Target, ribonuclease UK114: MSGEVKREVFVETAPKPVGPYSQAVESGCFMFVSGQIPINPETGALEEGGFKESAKRALDNLKAIVEGAGYSMDDIVKVTVYITDISRFSEFNEVYREYFNRPYPARAVVGVAALPLGAPLEVEAVLYTCRRK

Starting antibody Fv, numbered sequentially along each chain: VH: EVQLVQSGAEVKKPGASVKVSCKASGYTFTDFAIHWVRQAPGQGLEWIGYITPSSGRATYRRKFQGRVTMTADTSTSTVYMELSSLRSEDTAVYYCARVVLPFTVYKDAYWGQGTLVTVSS VL: DVQVTQSPSSLSASVGDRVTITCRSSQSSDNLFVLLYFSWYLHKPGKAPQLLIYEASKRASGVPDRFSGSGSGTDFTLTISSLQPEDFATYYCQQQDNGRLTFGQGTKVEIK

The predicted pose of the binder on its target:
């Protein structure tokens, strides 16, 4: 299929892929950002502390990829959040609102049984990257 | 180039405290945790804990909880490890280290030169 | 807490020999994240430890090709394919778990 553009996005300031996936992939006017778990870049391990510290770390990791690719968090049109303890949804929202302006992205929040490394949450995003619209 | 430079050797009596410094250079100090590891004579390497300089938060091996305090001074790019209530078995070479960070491009480790702490009566 | 048992505690070898050192972890390499947190170090008296292998099998900067690492099940192995004079040292495996480090007991490689 010639003419199809699938371009890997790699940002040195964000967690590096550790398997057969990209940090993000750009195709047409969209960028698809892989799920971000709350890896602390200072330790290479999951963020310590409570759930809010983990939520902040996961969103900071997402922000690093978005901004390192030359885009803004305001370019995000869809966010999907996976949480192992869905009862913490309101704590997540308190942190989340600090990262976005109106109009907010479309969002799903899903309770899951487990996440990689035993992470308490994971966040993925889709951006619209064509600025003239 | 990344360097970790430690304070000099110390001789202490049982029951005293020691504070070892580790000055970092050649990288952004607040981007990396610093670990402390010791080696007593005839023994292997023993992890003590780490500190994250950006927050000043430390995590200690359970064995050392209550006797060790780690601090960071971002204005001088220096971490400190203080070990109190010293015993003869605390005689060791103490290292600070920046270890490999999974999920990053940073695939190297850097160690200080070591600080000999001798505890004797 | 992660437990790591290193063997042998010492070995004697000649220049040119193939040397194998093993660490057994309480965590299995069937979990691929375990491999990411496994390293090997070389340590000589009076010097700081030197990283040889990270992520179980990747050589650190400047480490010669004769050093290789692998993980299978709970066993992690360091191999030196042809021992050189500078390789006589004590070797440690190291595993990270939630930022915490666990070292093997060490293997002293001595000249025969």
């Amino acid at each position: 299929m010639s003419g199809e553009v699938k371009r890997e996005v790699f940002v040195e300031t964000a967690p590096k892929p550790v398997g057969p996936y990209s940090q993000a992939v750009e195709s047409g006017c969209f960028m698809f950002v892989s799920g971000q778990i709350p890896i602390n870049p200072e330790t290479g391990a999951l963020e310590e502390g409570g759930f809010k510290e983990s939520a902040k770390r996961a969103l900071d990791n997402l922000k690093a990829i978005v901004e390192g690719a030359g885009y803004s968090m305001d370019d995000i049109v869809k966010v999907t959040v996976y949480i192992t303890d869905i009862s913490r949804f309101s704590e997540f929202n308190e942190v989340y609102r600090e990262y976005f302006n109106r109009p907010y992205p479309a969002r799903a929040v899903v309770g899951v049984a487990a996440l990689p490394l035993g992470a308490p949450l994971e966040v993925e995003a889709v951006l619209y990257t064509c600025r003239r619209k | 180039e990344v360097q970790l430079v430690q304070s000099g050797a110390e001789v202490k009596k049982p029951g005293a405290s020691v504070k070892v410094s580790c000055k970092a250079s050649g990288y952004t100090f607040t981007d990396f945790a610093i670990h402390w590891v010791r080696q007593a004579p005839g023994q292997g390497l023993e992890w003590i804990g780490y500190i994250t300089p950006s927050s000043g938060r430390a995590t200690y091996r359970r064995k050392f909880q209550g006797r060790v305090t780690m601090t960071a001074d971002t204005s001088t790019s220096t971490v400190y490890m203080e070990l109190s209530s010293l015993r003869s078995e605390d005689t060791a070479v103490y290292y600070c280290a920046r270890v490999v960070l999974p999920f990053t491009v940073y695939k190297d480790a850097y160690w200080g030169q070591g600080t000999l702490v001798t505890v004797s009566s | 807490d992660v437990q790591v048992t290193q063997s042998p505690s010492s070995l004697s070898a000649s220049v040119g020999d193939r040397v194998t050192i093993t660490c057994r972890s309480s965590q299995s390499s069937d979990n691929l994240f375990v491999l990411l947190y496994f390293s090997w170090y070389l340590h000589k008296p009076g010097k700081a430890p030197q990283l040889l292998i990270y992520e179980a099998s990747k050589r650190a900067s400047g480490v010669p090709d004769r050093f290789s690492g692998s993980g299978s099940g709970t066993d992690f192995t360091l191999t030196i394919s042809s021992l050189q004079p500078e390789d006589f040292a004590t070797y440690y495996c190291q595993q990270q778990d939630n930022g915490r480090l666990t070292f093997g007991q060490g293997t002293k490689v001595e000249i025969k």

All structures and outcomes here are computed, with nothing measured in a lab.

Problem: Predict the effect of heavy T30Y+A33N+F103Y with light L36M on complex formation. Heavy Thr30 grazes target Glu42, while heavy Ala33 hydrogen-bonds to it, backbone to backbone, and rests against target Thr43. Heavy Phe103 nestles among target Pro15, Val18, Ile39 and Leu117, with a backbone hydrogen bond to Lys16. Light Leu36 also meets target Val18.

Solution: Complex formation is predicted to be strongly disfavoured, so the starting design stays. No reliable pose emerges to show new contacts. Crowding at heavy 33 or a hydroxyl in the nonpolar patch could be responsible.

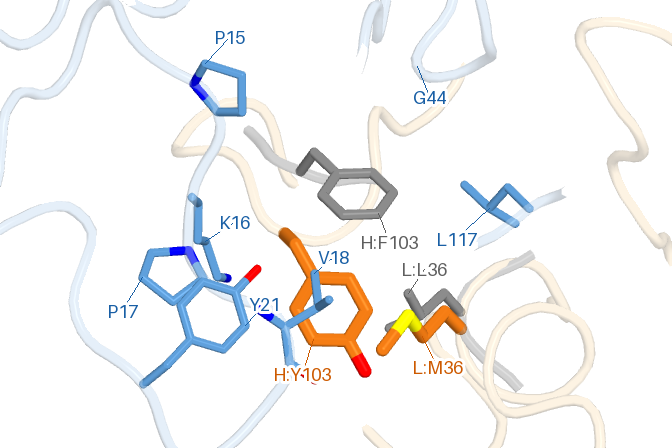
Heavy F103Y and light L36M overlaid on the earlier pose, with old side chains gray, new ones orange and target residues, including Val18 and Leu117, blue. Each close-up shows one of several predicted models, with close polar atoms joined by dashes; the text goes by what most predictions agree on, which may be fewer bonds.

Problem: Is complex formation favoured or disfavoured by heavy A33E+L101R+P102Q+F103L? Besides heavy Ala33 and Phe103, this replaces heavy Leu101, which lies against target Glu42 and Thr43, and heavy Pro102, which skims target Gly44.

Solution: Strongly disfavoured, in the prediction, and the antibody cannot be placed with confidence. The new glutamate may repel target Glu42, and leucine may fill the nonpolar patch less fully than a ring.

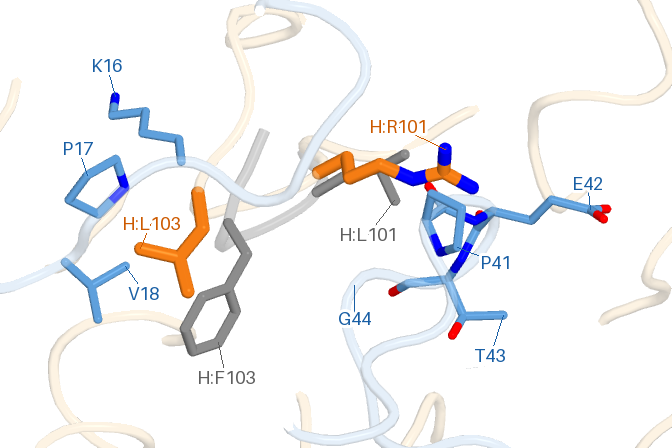
Heavy F103L+L101R overlaid on the earlier pose, near target Val18, Glu42 and Thr43.

Problem: Does heavy Y50S+F103D+V105Q with light L36W outperform the starting design? Heavy Tyr50 leans on target Thr43, heavy Val105 brushes target Phe10 and Lys16, and heavy Phe103 and light Leu36 share target Val18.

Solution: No, it is predicted to underperform badly, with no dependable pose. Burying aspartate among nonpolar residues is probably costly, and serine cannot supply the broad surface of tyrosine.

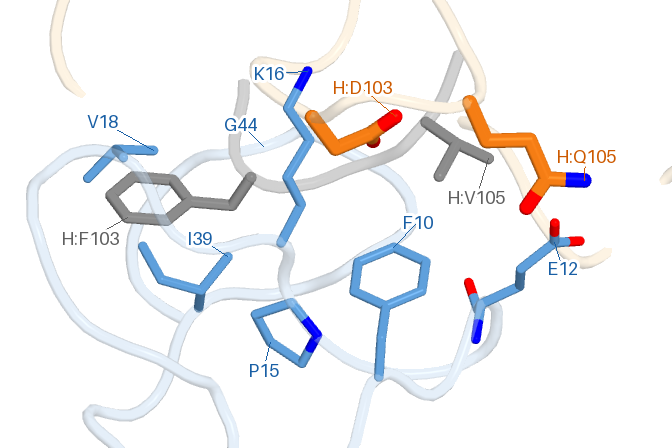
Heavy F103D+V105Q overlaid on the earlier pose, near target Phe10, Val18 and Ile39.

Problem: Would ordering heavy T104V with light G99P give a better binder? Heavy Thr104 makes only glancing contact with target Lys16 and Pro41, as does light Gly99 with target Ala45.

Solution: No, an equivalent binder is expected, and the starting design stays. Heavy Val104 remains peripheral. Light Pro99 settles against target Thr43, Ala45 and Glu48, and light Asn98 gains a hydrogen bond to the target Leu46 backbone, but heavy Leu101 loses its packing against target Glu42. These changes may cancel.

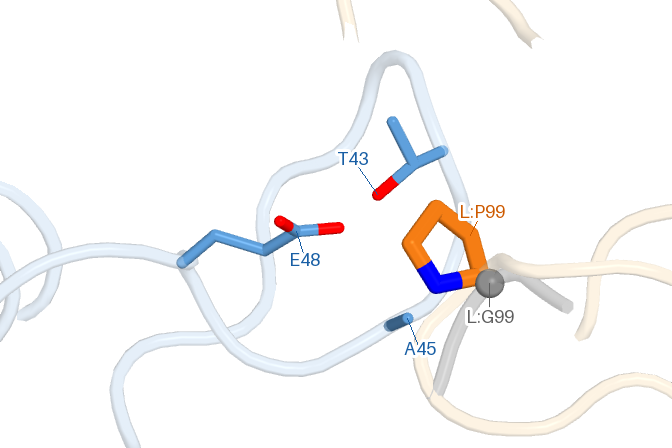
Light G99P beside target Thr43, Ala45 and Glu48.

Problem: How does heavy A33H+P53N+S54H+R57F alter recognition of the target? Heavy Ala33 and Ser54 hydrogen-bond to target Glu42, which heavy Pro53 just reaches. Heavy Arg57 grazes target Glu48 and Gly49.

Solution: Predicted recognition worsens sharply, leaving the pose uncertain. The bulky histidines plausibly disrupt the close fit that lets small residues hydrogen-bond to target Glu42.

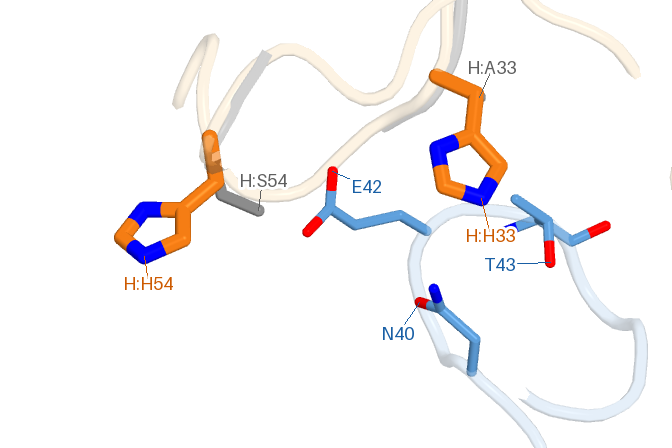
Heavy A33H+S54H overlaid on the earlier pose, near target Asn40, Glu42 and Thr43.

Problem: Does heavy Y50N+P53R+P102Y+F103W compromise recognition? Heavy Tyr50 rests on target Thr43, heavy Pro53 and Pro102 skim target Glu42 and Gly44 respectively, and heavy Phe103 occupies the nonpolar patch.

Solution: Yes, recognition is predicted to suffer severely, and no trustworthy contacts can be read. Tryptophan may be too large for the patch, and replacing both prolines may loosen the binding loops.

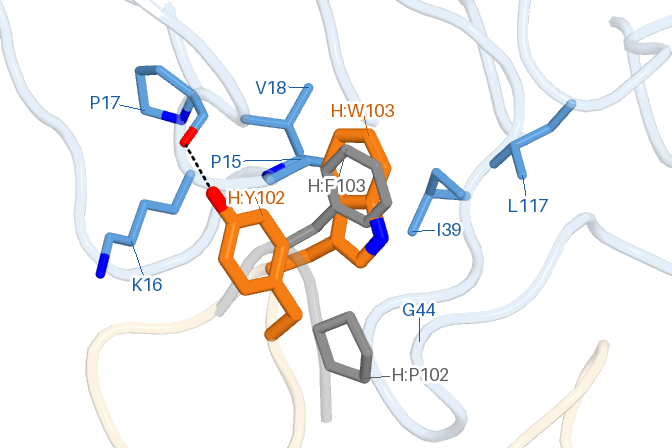
Heavy F103W+P102Y with target Pro15, Val18, Ile39 and Gly44.

Problem: Predict the effect of heavy T104D with light Y37H on complex formation. Heavy Thr104 brushes target Lys16 and Pro41, while light Tyr37 hydrogen-bonds to the backbone of target Gly44.

Solution: Complex formation is predicted to be essentially unaffected, and neither substitution is kept. Heavy Asp104 only grazes target Lys16, and light His37 has no lasting contact. Light Asn98 gains contact with target Ala45 and a hydrogen bond to the Leu46 backbone, while heavy Leu101 slips off target Glu42. The tyrosine's hydrogen bond appears dispensable, or at least replaceable.

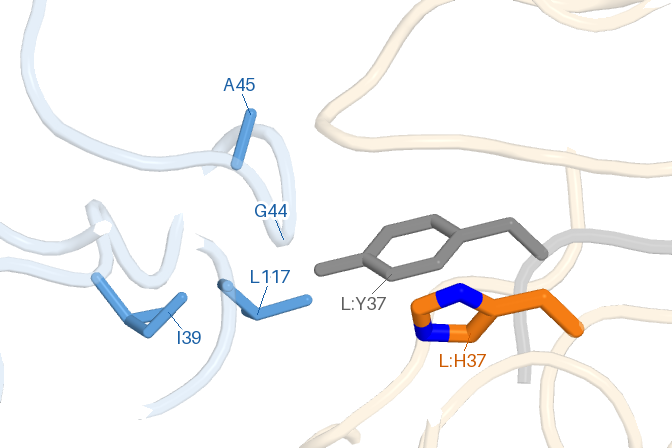
Light Y37H with target Ile39, Gly44 and Ala45.

Problem: Is complex formation favoured or disfavoured by heavy A33H+R57S+F103V with light L36Y? Heavy Ala33 holds target Glu42 and Thr43, heavy Arg57 skims target Glu48 and Gly49, and heavy Phe103 and light Leu36 both contact target Val18.

Solution: Heavily disfavoured, by prediction, with no convincing pose. Histidine may crowd heavy position 33 while valine underfills the patch, though their effects cannot be separated from the rest.

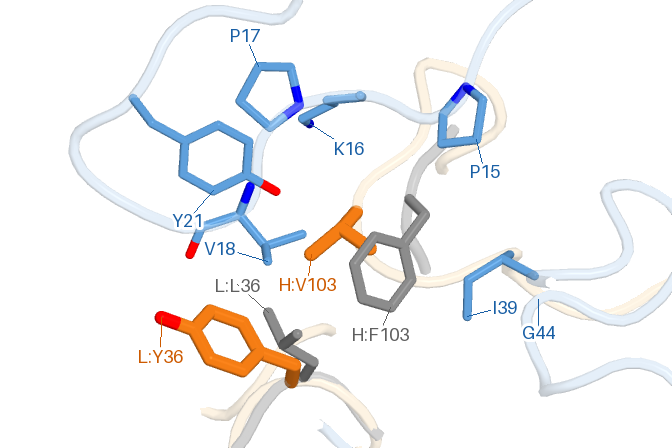
Heavy F103V and light L36Y overlaid on the earlier pose, near target Pro15, Val18 and Tyr21.

Problem: Is it fair to say that heavy F32L+T104S outperforms the starting design? Both old residues are peripheral, with heavy Phe32 grazing target Glu42 and heavy Thr104 grazing target Lys16 and Pro41.

Solution: Yes, it is predicted to bind better and becomes the best design so far. Heavy Leu32 lightly touches target Pro41 and Glu42, and heavy Ser104 just reaches target Lys16. Packing is lost between heavy Ala33 and target Thr43, and between heavy Leu101 and target Glu42, so the contacts do not explain the gain.

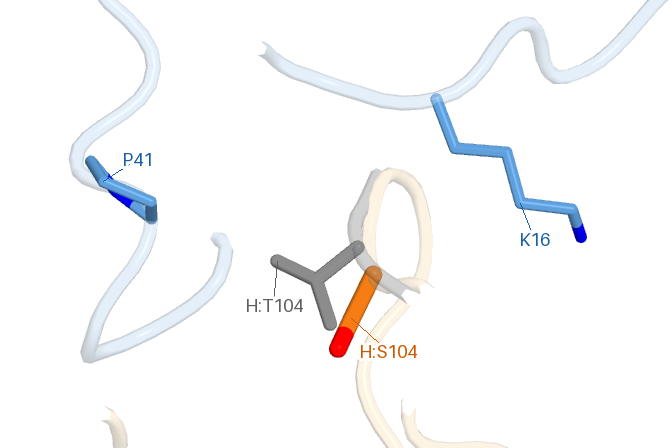
Heavy T104S beside target Lys16 and Pro41.

Problem: Would adding heavy L32M+A33Y to this new design give a better binder? Heavy Leu32 brushes target Pro41 and Glu42, and heavy Ala33 retains its backbone hydrogen bond to the latter.

Solution: No, a much worse binder is expected, without a reliable pose. Leucine to methionine is a mild change, so the likelier cause is tyrosine forcing apart backbones that need to be close.

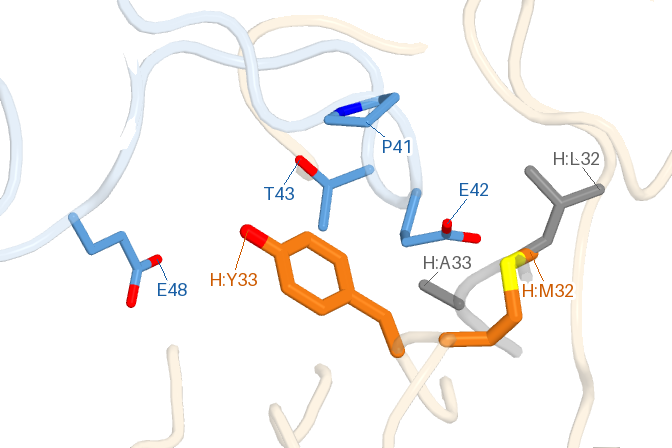
Heavy A33Y+L32M with target Pro41, Glu42 and Thr43.

Problem: How does heavy A33L+F103L+V105D with light L36I alter recognition? Heavy Ala33 bonds to target Glu42, heavy Phe103 fills the nonpolar patch, heavy Val105 now rests on target Phe10, and light Leu36 meets target Val18.

Solution: Modelled recognition worsens greatly, and the pose is unresolved. Beyond the possible misfit of both new leucines, aspartate may be a poor partner for the nonpolar ring of target Phe10.

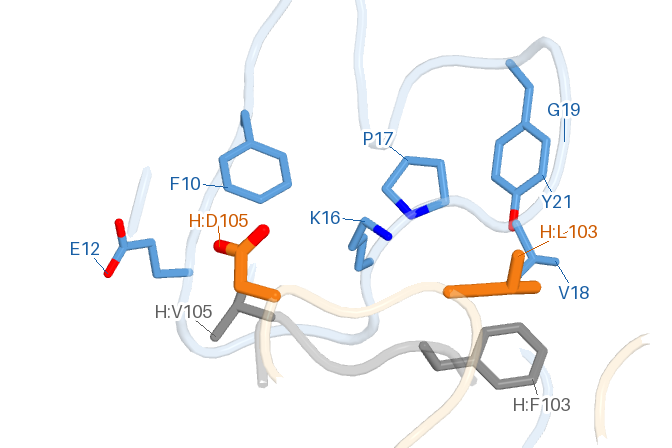
Heavy F103L+V105D overlaid on the earlier pose, near target Phe10, Glu12 and Val18.

Problem: Does heavy D31S+L32F with light L32F+Y37M compromise recognition? Heavy Asp31 and Leu32 skim target Pro41 and Glu42. Light Leu32 has no stable target contact, while light Tyr37 lies against target Gly44 and hydrogen-bonds to its backbone.

Solution: No, predicted recognition improves, making this the best design so far, with heavy Ser104 retained and heavy Phe32 restored. Heavy Ser31 and Phe32 stay peripheral, and neither new light residue holds a steady contact. Elsewhere, heavy Arg57 gains a salt bridge to target Glu47, and heavy Thr59 a hydrogen bond to target Glu48. Heavy Pro102 replaces heavy Leu101 against target Gly44, and light Phe33 leaves target Pro116. Removing a negative charge near this acidic loop may help, but no substitution is tested alone.

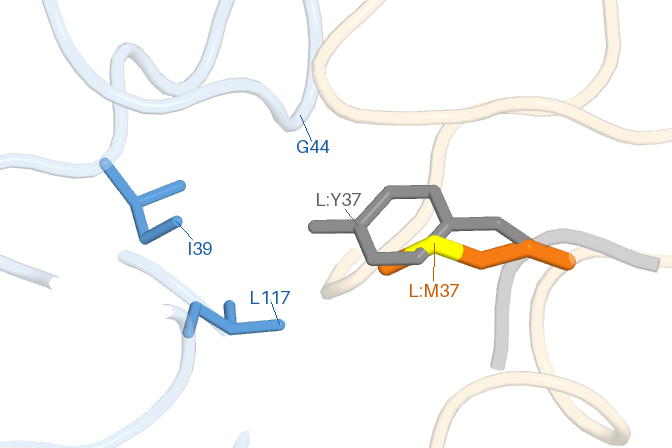
Light Y37M with target Ile39, Gly44 and Leu117.

Problem: Predict the effect of heavy S31E with light F32L+N98V+G99L on complex formation. Heavy Ser31 grazes target Pro41 and Glu42, and light Phe32 has no regular partner. Light Asn98 rests on target Ala45 and hydrogen-bonds to the Leu46 backbone, while light Gly99 brushes target Ala45.

Solution: Formation is predicted to be strongly disfavoured relative to the best design so far, with no credible pose. Valine lacks asparagine's hydrogen-bonding side chain, and glutamate returns negative charge near target Glu42. Either could contribute.

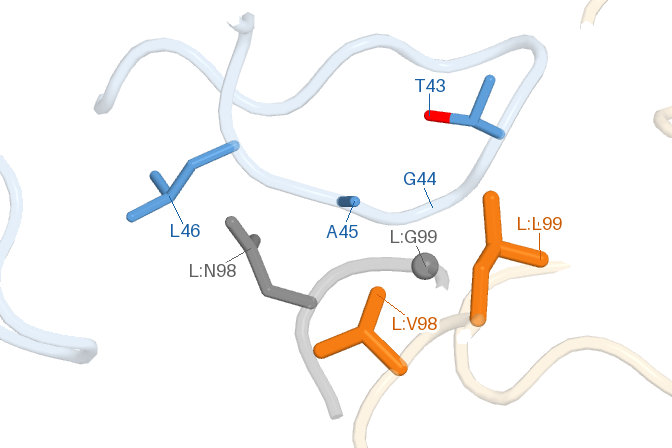
Light N98V+G99L with target Thr43, Ala45 and Leu46.

Problem: Is complex formation favoured or disfavoured by heavy S31Y+A33T? Heavy Ser31 lightly touches target Pro41 and Glu42, while heavy Ala33 bonds to the target Glu42 backbone and sits against target Thr43.

Solution: Strongly disfavoured, according to the prediction, and the pose is uncertain. Even threonine's modest branch may be too much at heavy 33, although the new tyrosine could also be responsible.

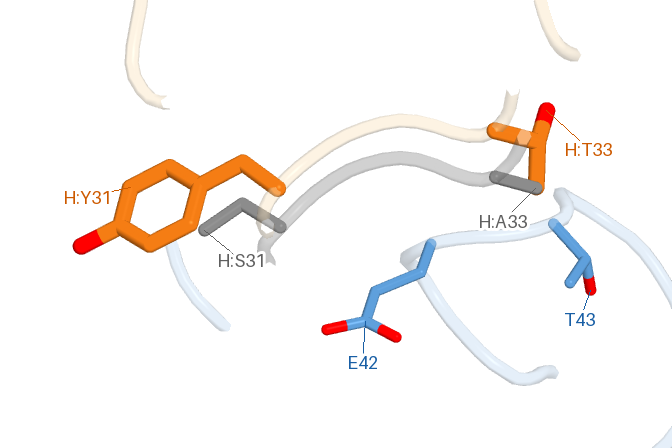
Heavy A33T+S31Y with target Glu42 and Thr43.

The best design overall, predicted to bind far better than the start, carries heavy D31S+T104S and light L32F+Y37M: VH: EVQLVQSGAEVKKPGASVKVSCKASGYTFTSFAIHWVRQAPGQGLEWIGYITPSSGRATYRRKFQGRVTMTADTSTSTVYMELSSLRSEDTAVYYCARVVLPFSVYKDAYWGQGTLVTVSS VL: DVQVTQSPSSLSASVGDRVTITCRSSQSSDNFFVLLMFSWYLHKPGKAPQLLIYEASKRASGVPDRFSGSGSGTDFTLTISSLQPEDFATYYCQQQDNGRLTFGQGTKVEIK

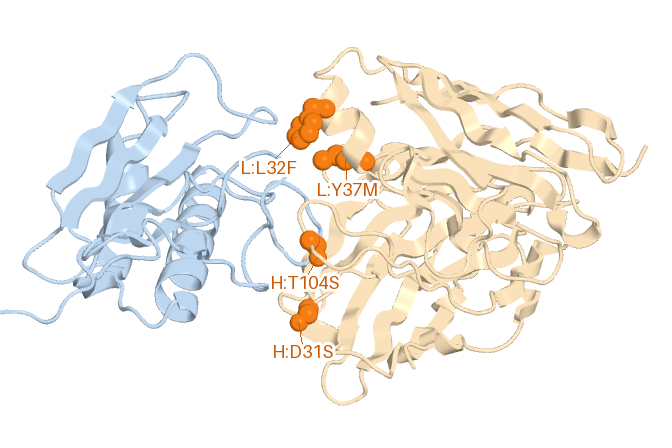
The final complex, with the target pale blue, the binder pale orange and side chains that differ from the start as orange spheres.

The predictions favour a binder that grips both the target's nonpolar patch and its acidic loop. The patch, target Pro15, Val18, Ile39 and Leu117, appears to want phenylalanine at heavy 103. Nearby, nonpolar heavy Val105 covers target Phe10, and heavy Tyr106 hydrogen-bonds to target Glu12.

At the acidic loop, they favour a small alanine at heavy 33 and a hydrogen-bonding serine at heavy 54 for target Glu42, with heavy Tyr50, Thr52 and Leu101 packed around target Glu42 and Thr43. Polar side chains complete the grip: heavy Arg57 pairs with target Glu47 and the helical Glu53, heavy Thr59 bonds to target Glu48, and light Asn98 to the target Leu46 backbone.

Heavy 104 and light 37 tolerate varied side chains. The predictions argue against enlarging heavy Ala33 or replacing heavy Phe103, since every variant that does either fares far worse, though always alongside other substitutions. More tentatively, they favour keeping negative charge away from target Glu42.